Researcher: The target is a DUF3820 family protein from Bacteroidota: MDFDPREQLLKLAHAKMPFGKYEGRFLVDLPEYYVIWLKNNRLPQGLLGRQILEVYELKLNGMESILRELRSRYRKP

The starting nanobody, numbered sequentially along its chain, is: QVQLQESGGGLVQPGGSLRLSCAASGFISLIYEMRWYRQAPGEEREFVAFIRTNTGYTNYADSVKGRFTISRDNGKNTLYLQMNSLKPEDTAVYFCVALDLRLEESWGQGTQVTVSS

Co-folded model of the target and the binder:
Amino acid sequence: MDFDPREQLLKLAHAKMPFGKYEGRFLVDLPEYYVIWLKNNRLPQGLLGRQILEVYELKLNGMESILRELRSRYRKP
Amino acid sequence: QVQLQESGGGLVQPGGSLRLSCAASGFISLIYEMRWYRQAPGEEREFVAFIRTNTGYTNYADSVKGRFTISRDNGKNTLYLQMNSLKPEDTAVYFCVALDLRLEESWGQGTQVTVSS
């Protein structure tokens, strides 16, 4: 139970920025320049920081729409 | 669709080492996470380790921390599990698993690791 990677991916799809200029916005919907700035200058600790890095990689590879599709098809876990 | 092929299993003495490989083919660009599970006869499958393929973030079961290392090559086509300080309780079939961004799981057929005097 404790290692459910489907749950982790769905959590990422529904995750929102908890502070700052874009507070409340889904992480996948953060502007690319802001994600890059966070990554290079002010990456949060813990889960949020790991999620921001995953969003950066999704944007780099053009894969945001897949994550948005998951968000629309599945409930927040 | 992703296909996975494990290799590198075998018989080894306690305290020895093995390196498992898992070759991935097919539509690998969507892979989100790769994992190793193991299963001994008569037991449930047990999580061993995972790697988040895009960021390189890793995690391990407590029973293998400090002894096993999960990694990938730069081409992203091969997953490895370096197993050091092997114990008889590590004896199992080891499975490579991939989860993609569409929540689709793929499993290899497994490779046998036997740790015995």
């Amino acid at each position: 139970m404790d290692f459910d990677p489907r749950e982790q991916l769905l959590k990422l799809a529904h995750a929102k920025m908890p502070f700052g200029k874009y507070e409340g916005r889904f992480l996948v919907d953060l502007p690319e320049y802001y994600v890059i700035w966070l990554k290079n200058n002010r990456l949060p600790q813990g889960l949020l920081g790991r999620q921001i890095l995953e969003v950066y990689e999704l944007k780099l590879n053009g894969m945001e729409s897949i994550l948005r599709e998951l968000r629309s098809r599945y409930r927040k876990p | 669709q992703v296909q996975l092929q494990e290799s590198g299993g075998g018989l080894v003495q306690p305290g020895g080492s093995l390196r498992l490989s898992c070759a991935a083919s097919g539509f690998i660009s969507l892979i989100y996470e790769m994992r190793w599970y193991r299963q001994a006869p008569g037991e449930e499958r047990e999580f061993v380790a995972f790697i988040r393929t895009n960021t390189g973030y890793t995690n391990y079961a407590d029973s293998v921390k400090g002894r096993f290392t999960i990694s990938r090559d730069n081409g992203k086509n091969t997953l490895y599990l370096q197993m050091n300080s092997l114990k008889p309780e590590d004896t199992a079939v080891y499975f490579c698993v991939a989860l993609d961004l569409r929540l689709e799981e793929s499993w290899g057929q497994g490779t046998q690791v036997t740790v015995s005097s």

Modeller: All structures and binding effects here are computed predictions, not measurements.

Researcher: Binder Thr55, in CDR2, rests against target Leu53 and Glu54. Is the T55S variant predicted to bind more tightly than the starting design?

Modeller: No, less tightly. Serine only grazes those residues, suggesting that threonine's methyl group supplies useful packing.

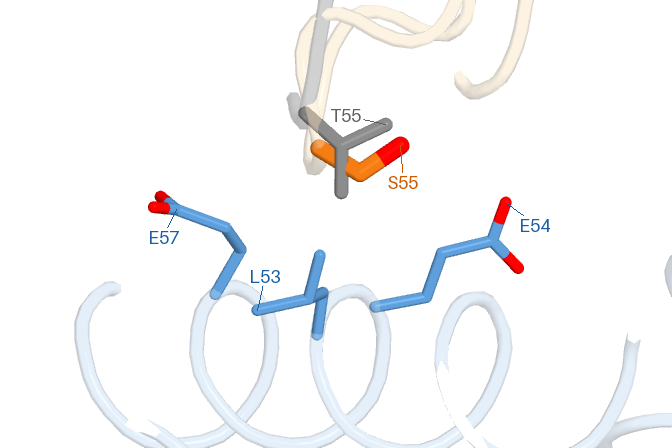
T55S beside target Leu53, Glu54 and Glu57, with the old side chain gray, the new one orange and target residues blue. The close-ups each come from a single predicted structure, whose polar contacts are dashed; the description keeps to bonds found in a majority of the models.

Researcher: In CDR3, Asp100 grazes target Leu9, while Leu101 nestles against target Leu9, Leu58 and Met63. What's the predicted outcome of D100M/L101V?

Modeller: A large reduction in binding, with no reliable pose. Valine may be too short for that hydrophobic patch, though either mutation could be responsible.

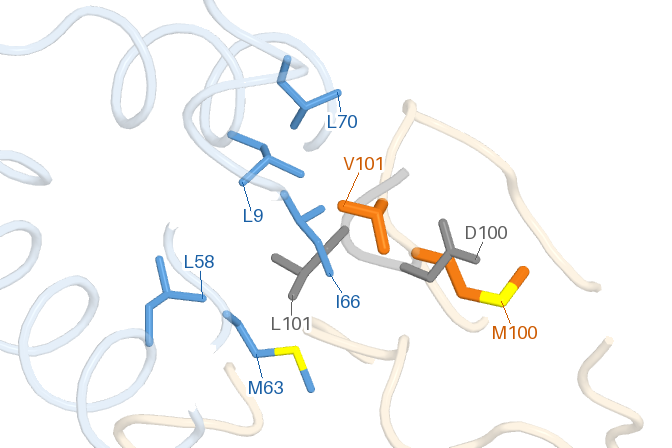
D100M/L101V laid onto the earlier pose, near target Leu9, Leu58 and Met63.

Researcher: Binder Asn54 touches target Glu57, Thr55 meets target Leu53 and Glu54, and CDR3's Leu99 meets target Pro5 and Arg6. Is N54A/T55S/L99F likely to reinforce the interaction?

Modeller: Yes, likely reinforced, so this becomes the incumbent. Ala54 touches target Glu54 and Glu57, Ser55 target Arg50 and Leu53, and Phe99 target Pro5. Since T55S alone does worse, the gain probably involves one or both of the others.

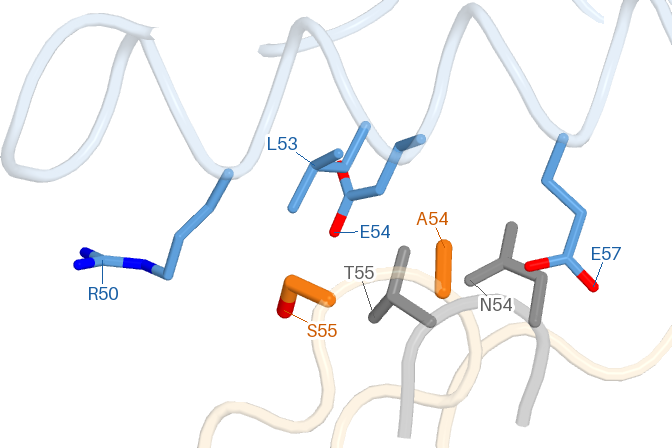
N54A and T55S beside target Arg50, Leu53, Glu54 and Glu57.

Researcher: CDR2's Phe50 lies against target Phe3. Is the F50W variant expected to bind less well than the incumbent?

Modeller: Yes, less well. Tryptophan loses that contact and only brushes target Asp2. Its larger ring may not fit here.

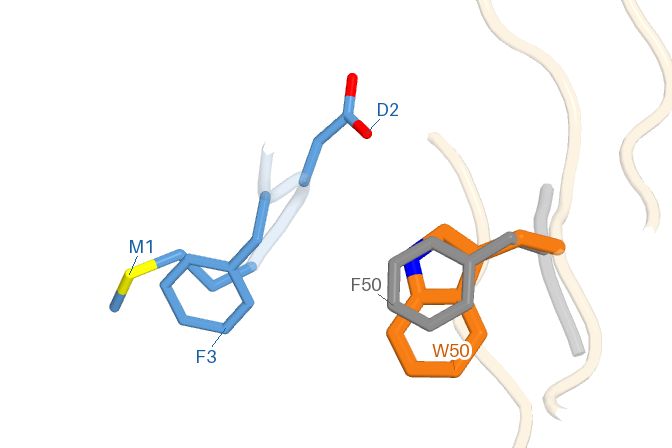
F50W beside target Met1, Asp2 and Phe3.

Researcher: Binder Tyr57 leans on target Arg50, Asp100 grazes target Leu9, and Glu105 forms a salt bridge with target Arg6. Is Y57D/D100F/E105D predicted to bind more tightly?

Modeller: No, far less tightly, and its placement is uncertain. Losing the ring against the arginine could matter, but the three effects can't be separated.

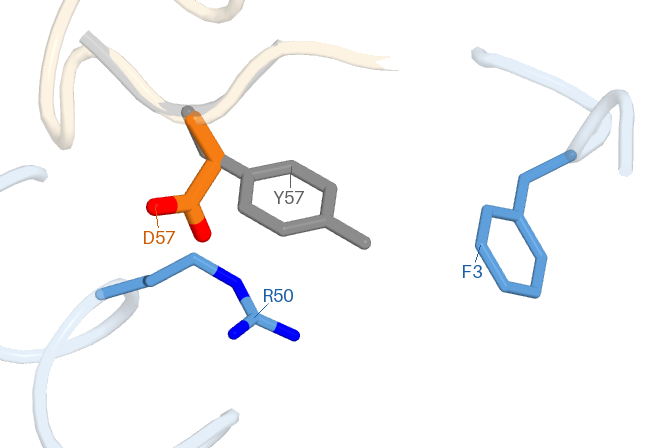
Y57D laid onto the earlier pose, near target Phe3 and Arg50.

Researcher: CDR2's Asn59 hydrogen-bonds to the backbone of target Met1. What's the computed binding outcome of N59S?

Modeller: No meaningful shift, so the incumbent stays. Serine touches target Phe3 instead, perhaps an even trade.

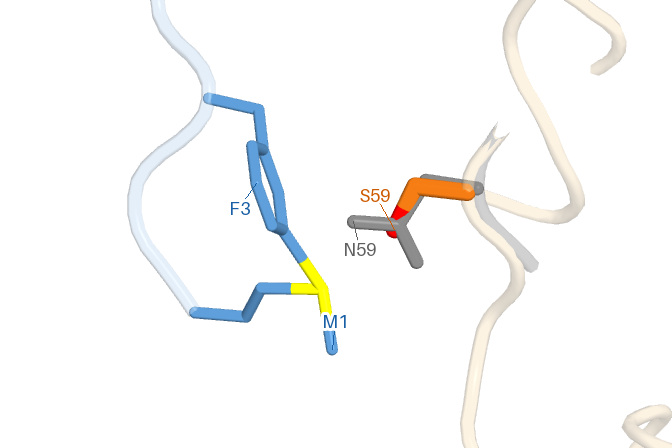
N59S beside target Met1 and Phe3.

Researcher: CDR3's Leu103 sits among target Arg6, Leu9, Leu70 and Tyr74, its backbone hydrogen-bonding to that arginine. Is L103Y likely to reinforce the interaction?

Modeller: No, likely undermined severely. Tyrosine keeps those neighbors and hydrogen-bonds to the arginine's backbone, so the contacts don't explain the drop. A bulkier, more polar side chain may fit poorly.

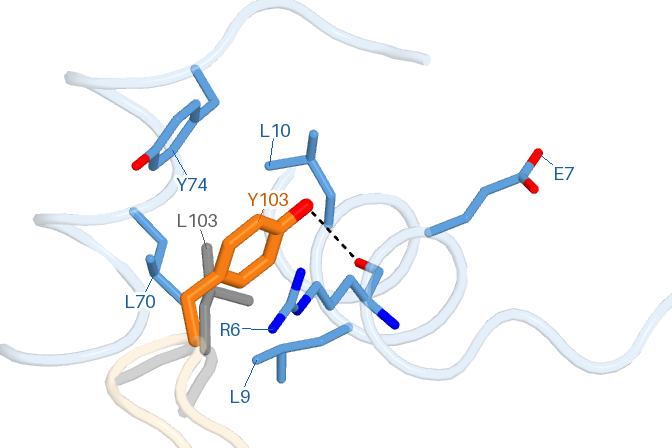
L103Y among target Arg6, Leu9, Leu70 and Tyr74.

Researcher: CDR1's Leu30 touches target Met63, Tyr57 meets target Arg50, and Leu101 covers target Leu9, Leu58 and Met63. Is L30P/Y57N/L101P modelled to bind less well?

Modeller: Yes, much less well, without a dependable pose. Three packing side chains go at once, and the prolines may distort their loops.

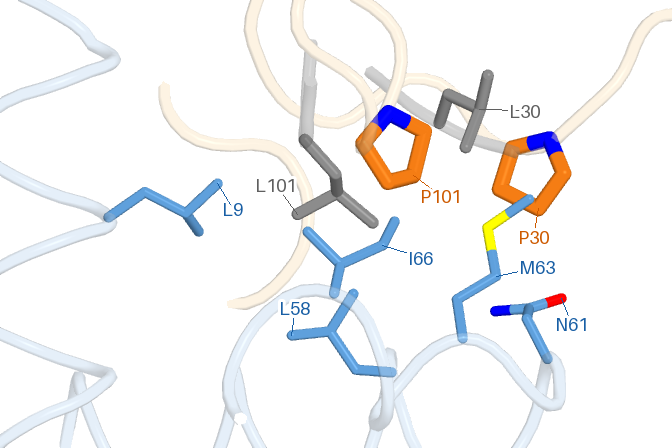
L30P and L101P with target Leu9, Leu58, Asn61 and Met63.

Researcher: CDR1's Tyr32 touches target Pro5 and Leu9 and hydrogen-bonds to that proline's backbone. Is the Y32I variant predicted to bind more tightly?

Modeller: No, about as tightly, and it isn't kept. Isoleucine retains only target Leu9, while binder Leu101 gains target Ile66. The hydrogen bond seems dispensable.

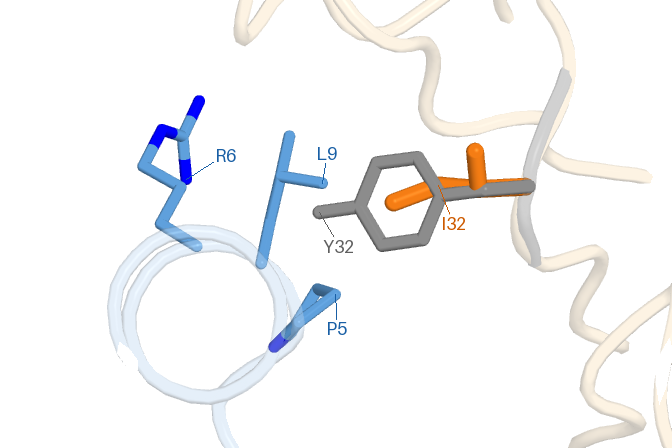
Y32I beside target Pro5, Arg6 and Leu9.

Researcher: Binder Leu30 meets target Met63, and Ser55 meets target Arg50 and Leu53. What's the expected binding outcome of L30M/S55D?

Modeller: A reduction. Methionine adds target Ile66, but aspartate loses the arginine. A negative charge near target Glu54 and Glu57 may be unwelcome, although neither mutation is isolated.

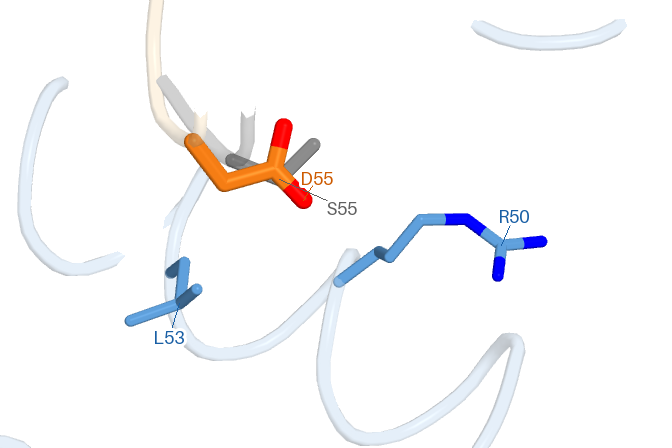
S55D beside target Arg50 and Leu53.

Researcher: Binder Tyr57 leans on target Arg50, and CDR3's Arg102 skims target Ile66. Is Y57V/R102G likely to reinforce the interaction?

Modeller: No, likely undermined by a wide margin. Valine still touches target Arg50, while glycine makes no lasting contact. Losing the broad aromatic face or loosening CDR3 could account for it.

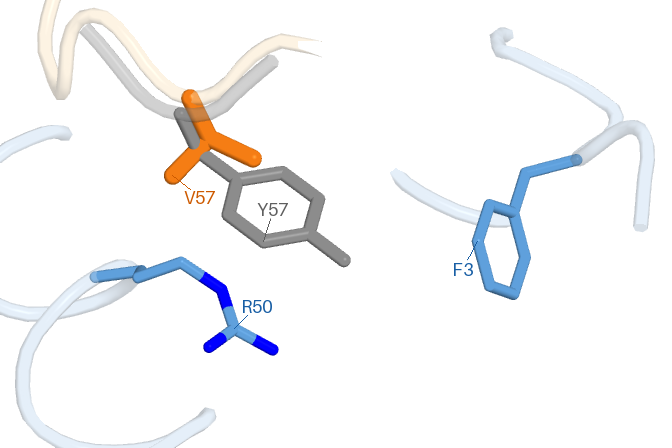
Y57V beside target Phe3 and Arg50.

Researcher: Y32W/Y57F/R102N changes those same two binder positions, plus Tyr32, which meets target Pro5 and Leu9. Is it predicted to bind less well than the incumbent?

Modeller: Yes, less well. Trp32 loses the hydrogen bond but reaches target Gln8, Leu9, Leu12 and Glu54. Phe57 adds target Phe3, and Asn102 still skims target Ile66. These broader contacts leave the decline unexplained.

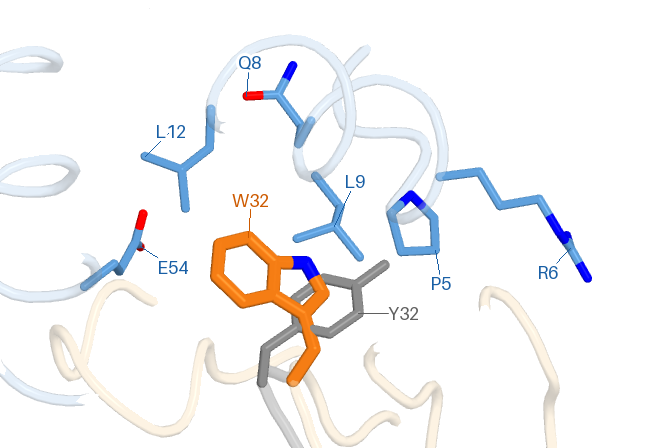
Y32W among target Pro5, Gln8, Leu9, Leu12 and Glu54.

Researcher: Binder Tyr32 meets target Pro5 and Leu9, Ala54 target Glu54 and Glu57, and Leu101 the hydrophobic patch around target Leu58. Is Y32H/A54V/L101I expected to bind more tightly?

Modeller: No, far less tightly. All three keep their neighbors, with Val54 adding target Leu53 and Ile101 target Ile66, while His32 lacks the hydrogen bond. Histidine's polarity or the stiffer beta-branched side chains might be responsible.

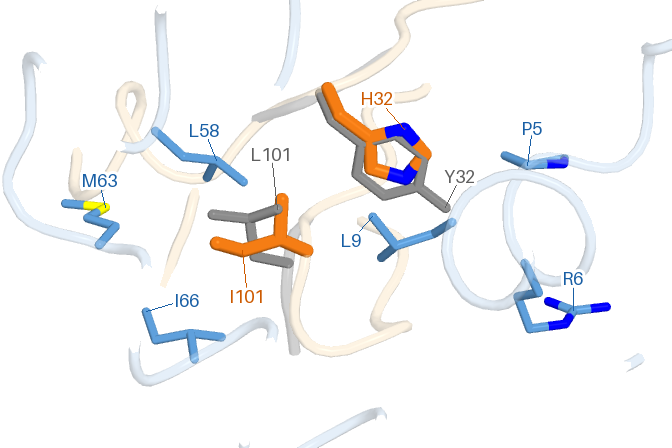
Y32H and L101I near target Pro5, Leu9, Leu58, Met63 and Ile66.

Researcher: Y32F removes the hydroxyl from binder Tyr32, which hydrogen-bonds to the backbone of target Pro5. Is this variant predicted to bind less well?

Modeller: No, it's predicted to bind better and becomes the incumbent. Phe32 settles against target Gln8, Leu9 and Glu54. Without a hydroxyl to satisfy, the ring may be free to pack more favorably.

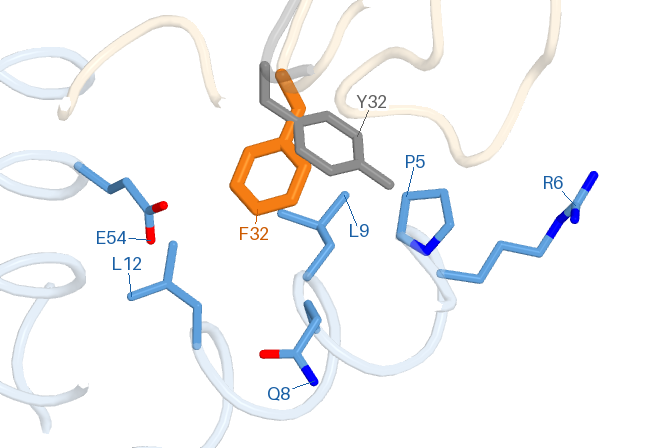
Y32F among target Pro5, Gln8, Leu9 and Glu54.

Researcher: In this incumbent, CDR3's Asp100 grazes target Leu9, and Glu105 has no persistent target contact. What's the modelled binding outcome of D100T/E105D?

Modeller: An improvement, and both are carried forward. Thr100 still just grazes the leucine and Asp105 has no steady partner, so contacts don't explain it. An effect on loop shape or charge is possible.

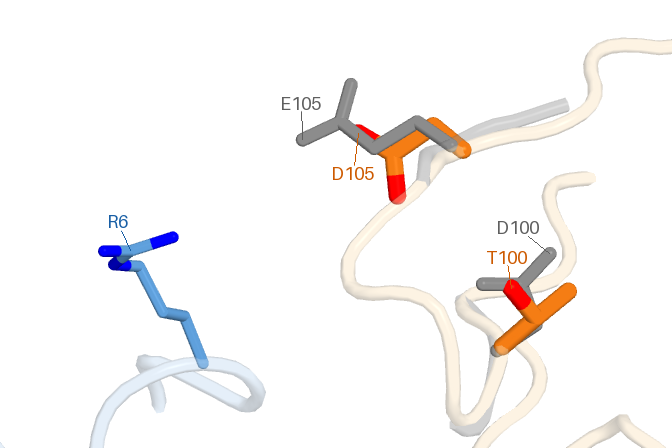
D100T/E105D with target Arg6.

Researcher: CDR1's Phe27 touches target Met63, and Phe32 meets target Gln8, Leu9 and Glu54. Is F27T/F32D likely to reinforce the interaction?

Modeller: No, likely undermined greatly, with no trustworthy pose. Two rings disappear, and aspartate would put a negative charge beside a leucine and a glutamate, probably a poor match for both.

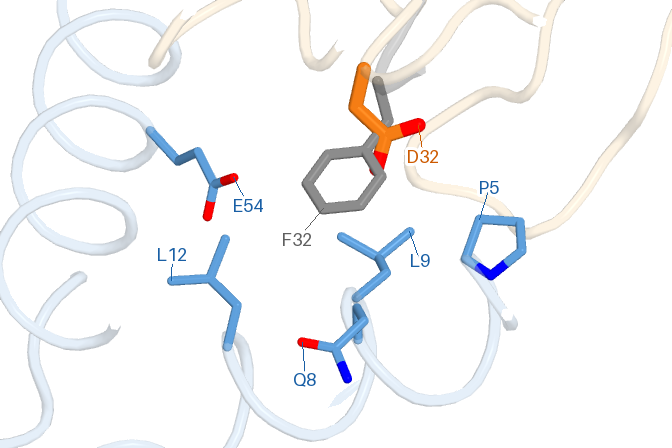
F32D laid onto the earlier pose, near target Gln8, Leu9 and Glu54.

Researcher: Which design comes out best overall?

Modeller: The one carrying Y32F/N54A/T55S/L99F/D100T/E105D, which has a confidently modelled interface and is predicted to bind far better than the start: QVQLQESGGGLVQPGGSLRLSCAASGFISLIFEMRWYRQAPGEEREFVAFIRTASGYTNYADSVKGRFTISRDNGKNTLYLQMNSLKPEDTAVYFCVAFTLRLEDSWGQGTQVTVSS

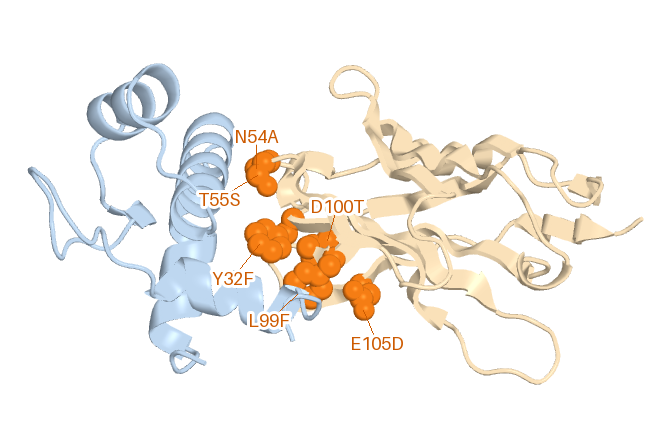
The final complex, with the target pale blue, the binder pale orange and side chains that differ from the start as orange spheres.

Researcher: What does this target want from a binder?

Modeller: The predictions favor well-fitted hydrophobic side chains against its helices. Binder Phe32, Phe99 and Leu101 surround target Leu9; binder Phe27, Leu30 and Leu101 cover target Met63; and binder Leu103 meets target Leu70 and Tyr74. Beyond these, binder Phe47 and Phe50 hold target Phe3, binder Tyr57 lies against target Arg50, and binder Arg52 forms a salt bridge with target Glu54.

Single mutations give the clearest preferences: phenylalanine over tyrosine at binder position 32, phenylalanine over tryptophan at 50, and leucine over tyrosine at 103. Small, neutral residues at 54 and 55 are favored only in combination with Phe99, and Thr100 and Asp105 only as a pair.

Less certainly, because the mutations come in groups, the predictions discourage aspartate at 32, 55 or 57, proline in the contact loops, losing the ring at 57, and replacing Leu101. Extra contacts alone are no assurance of better predicted binding.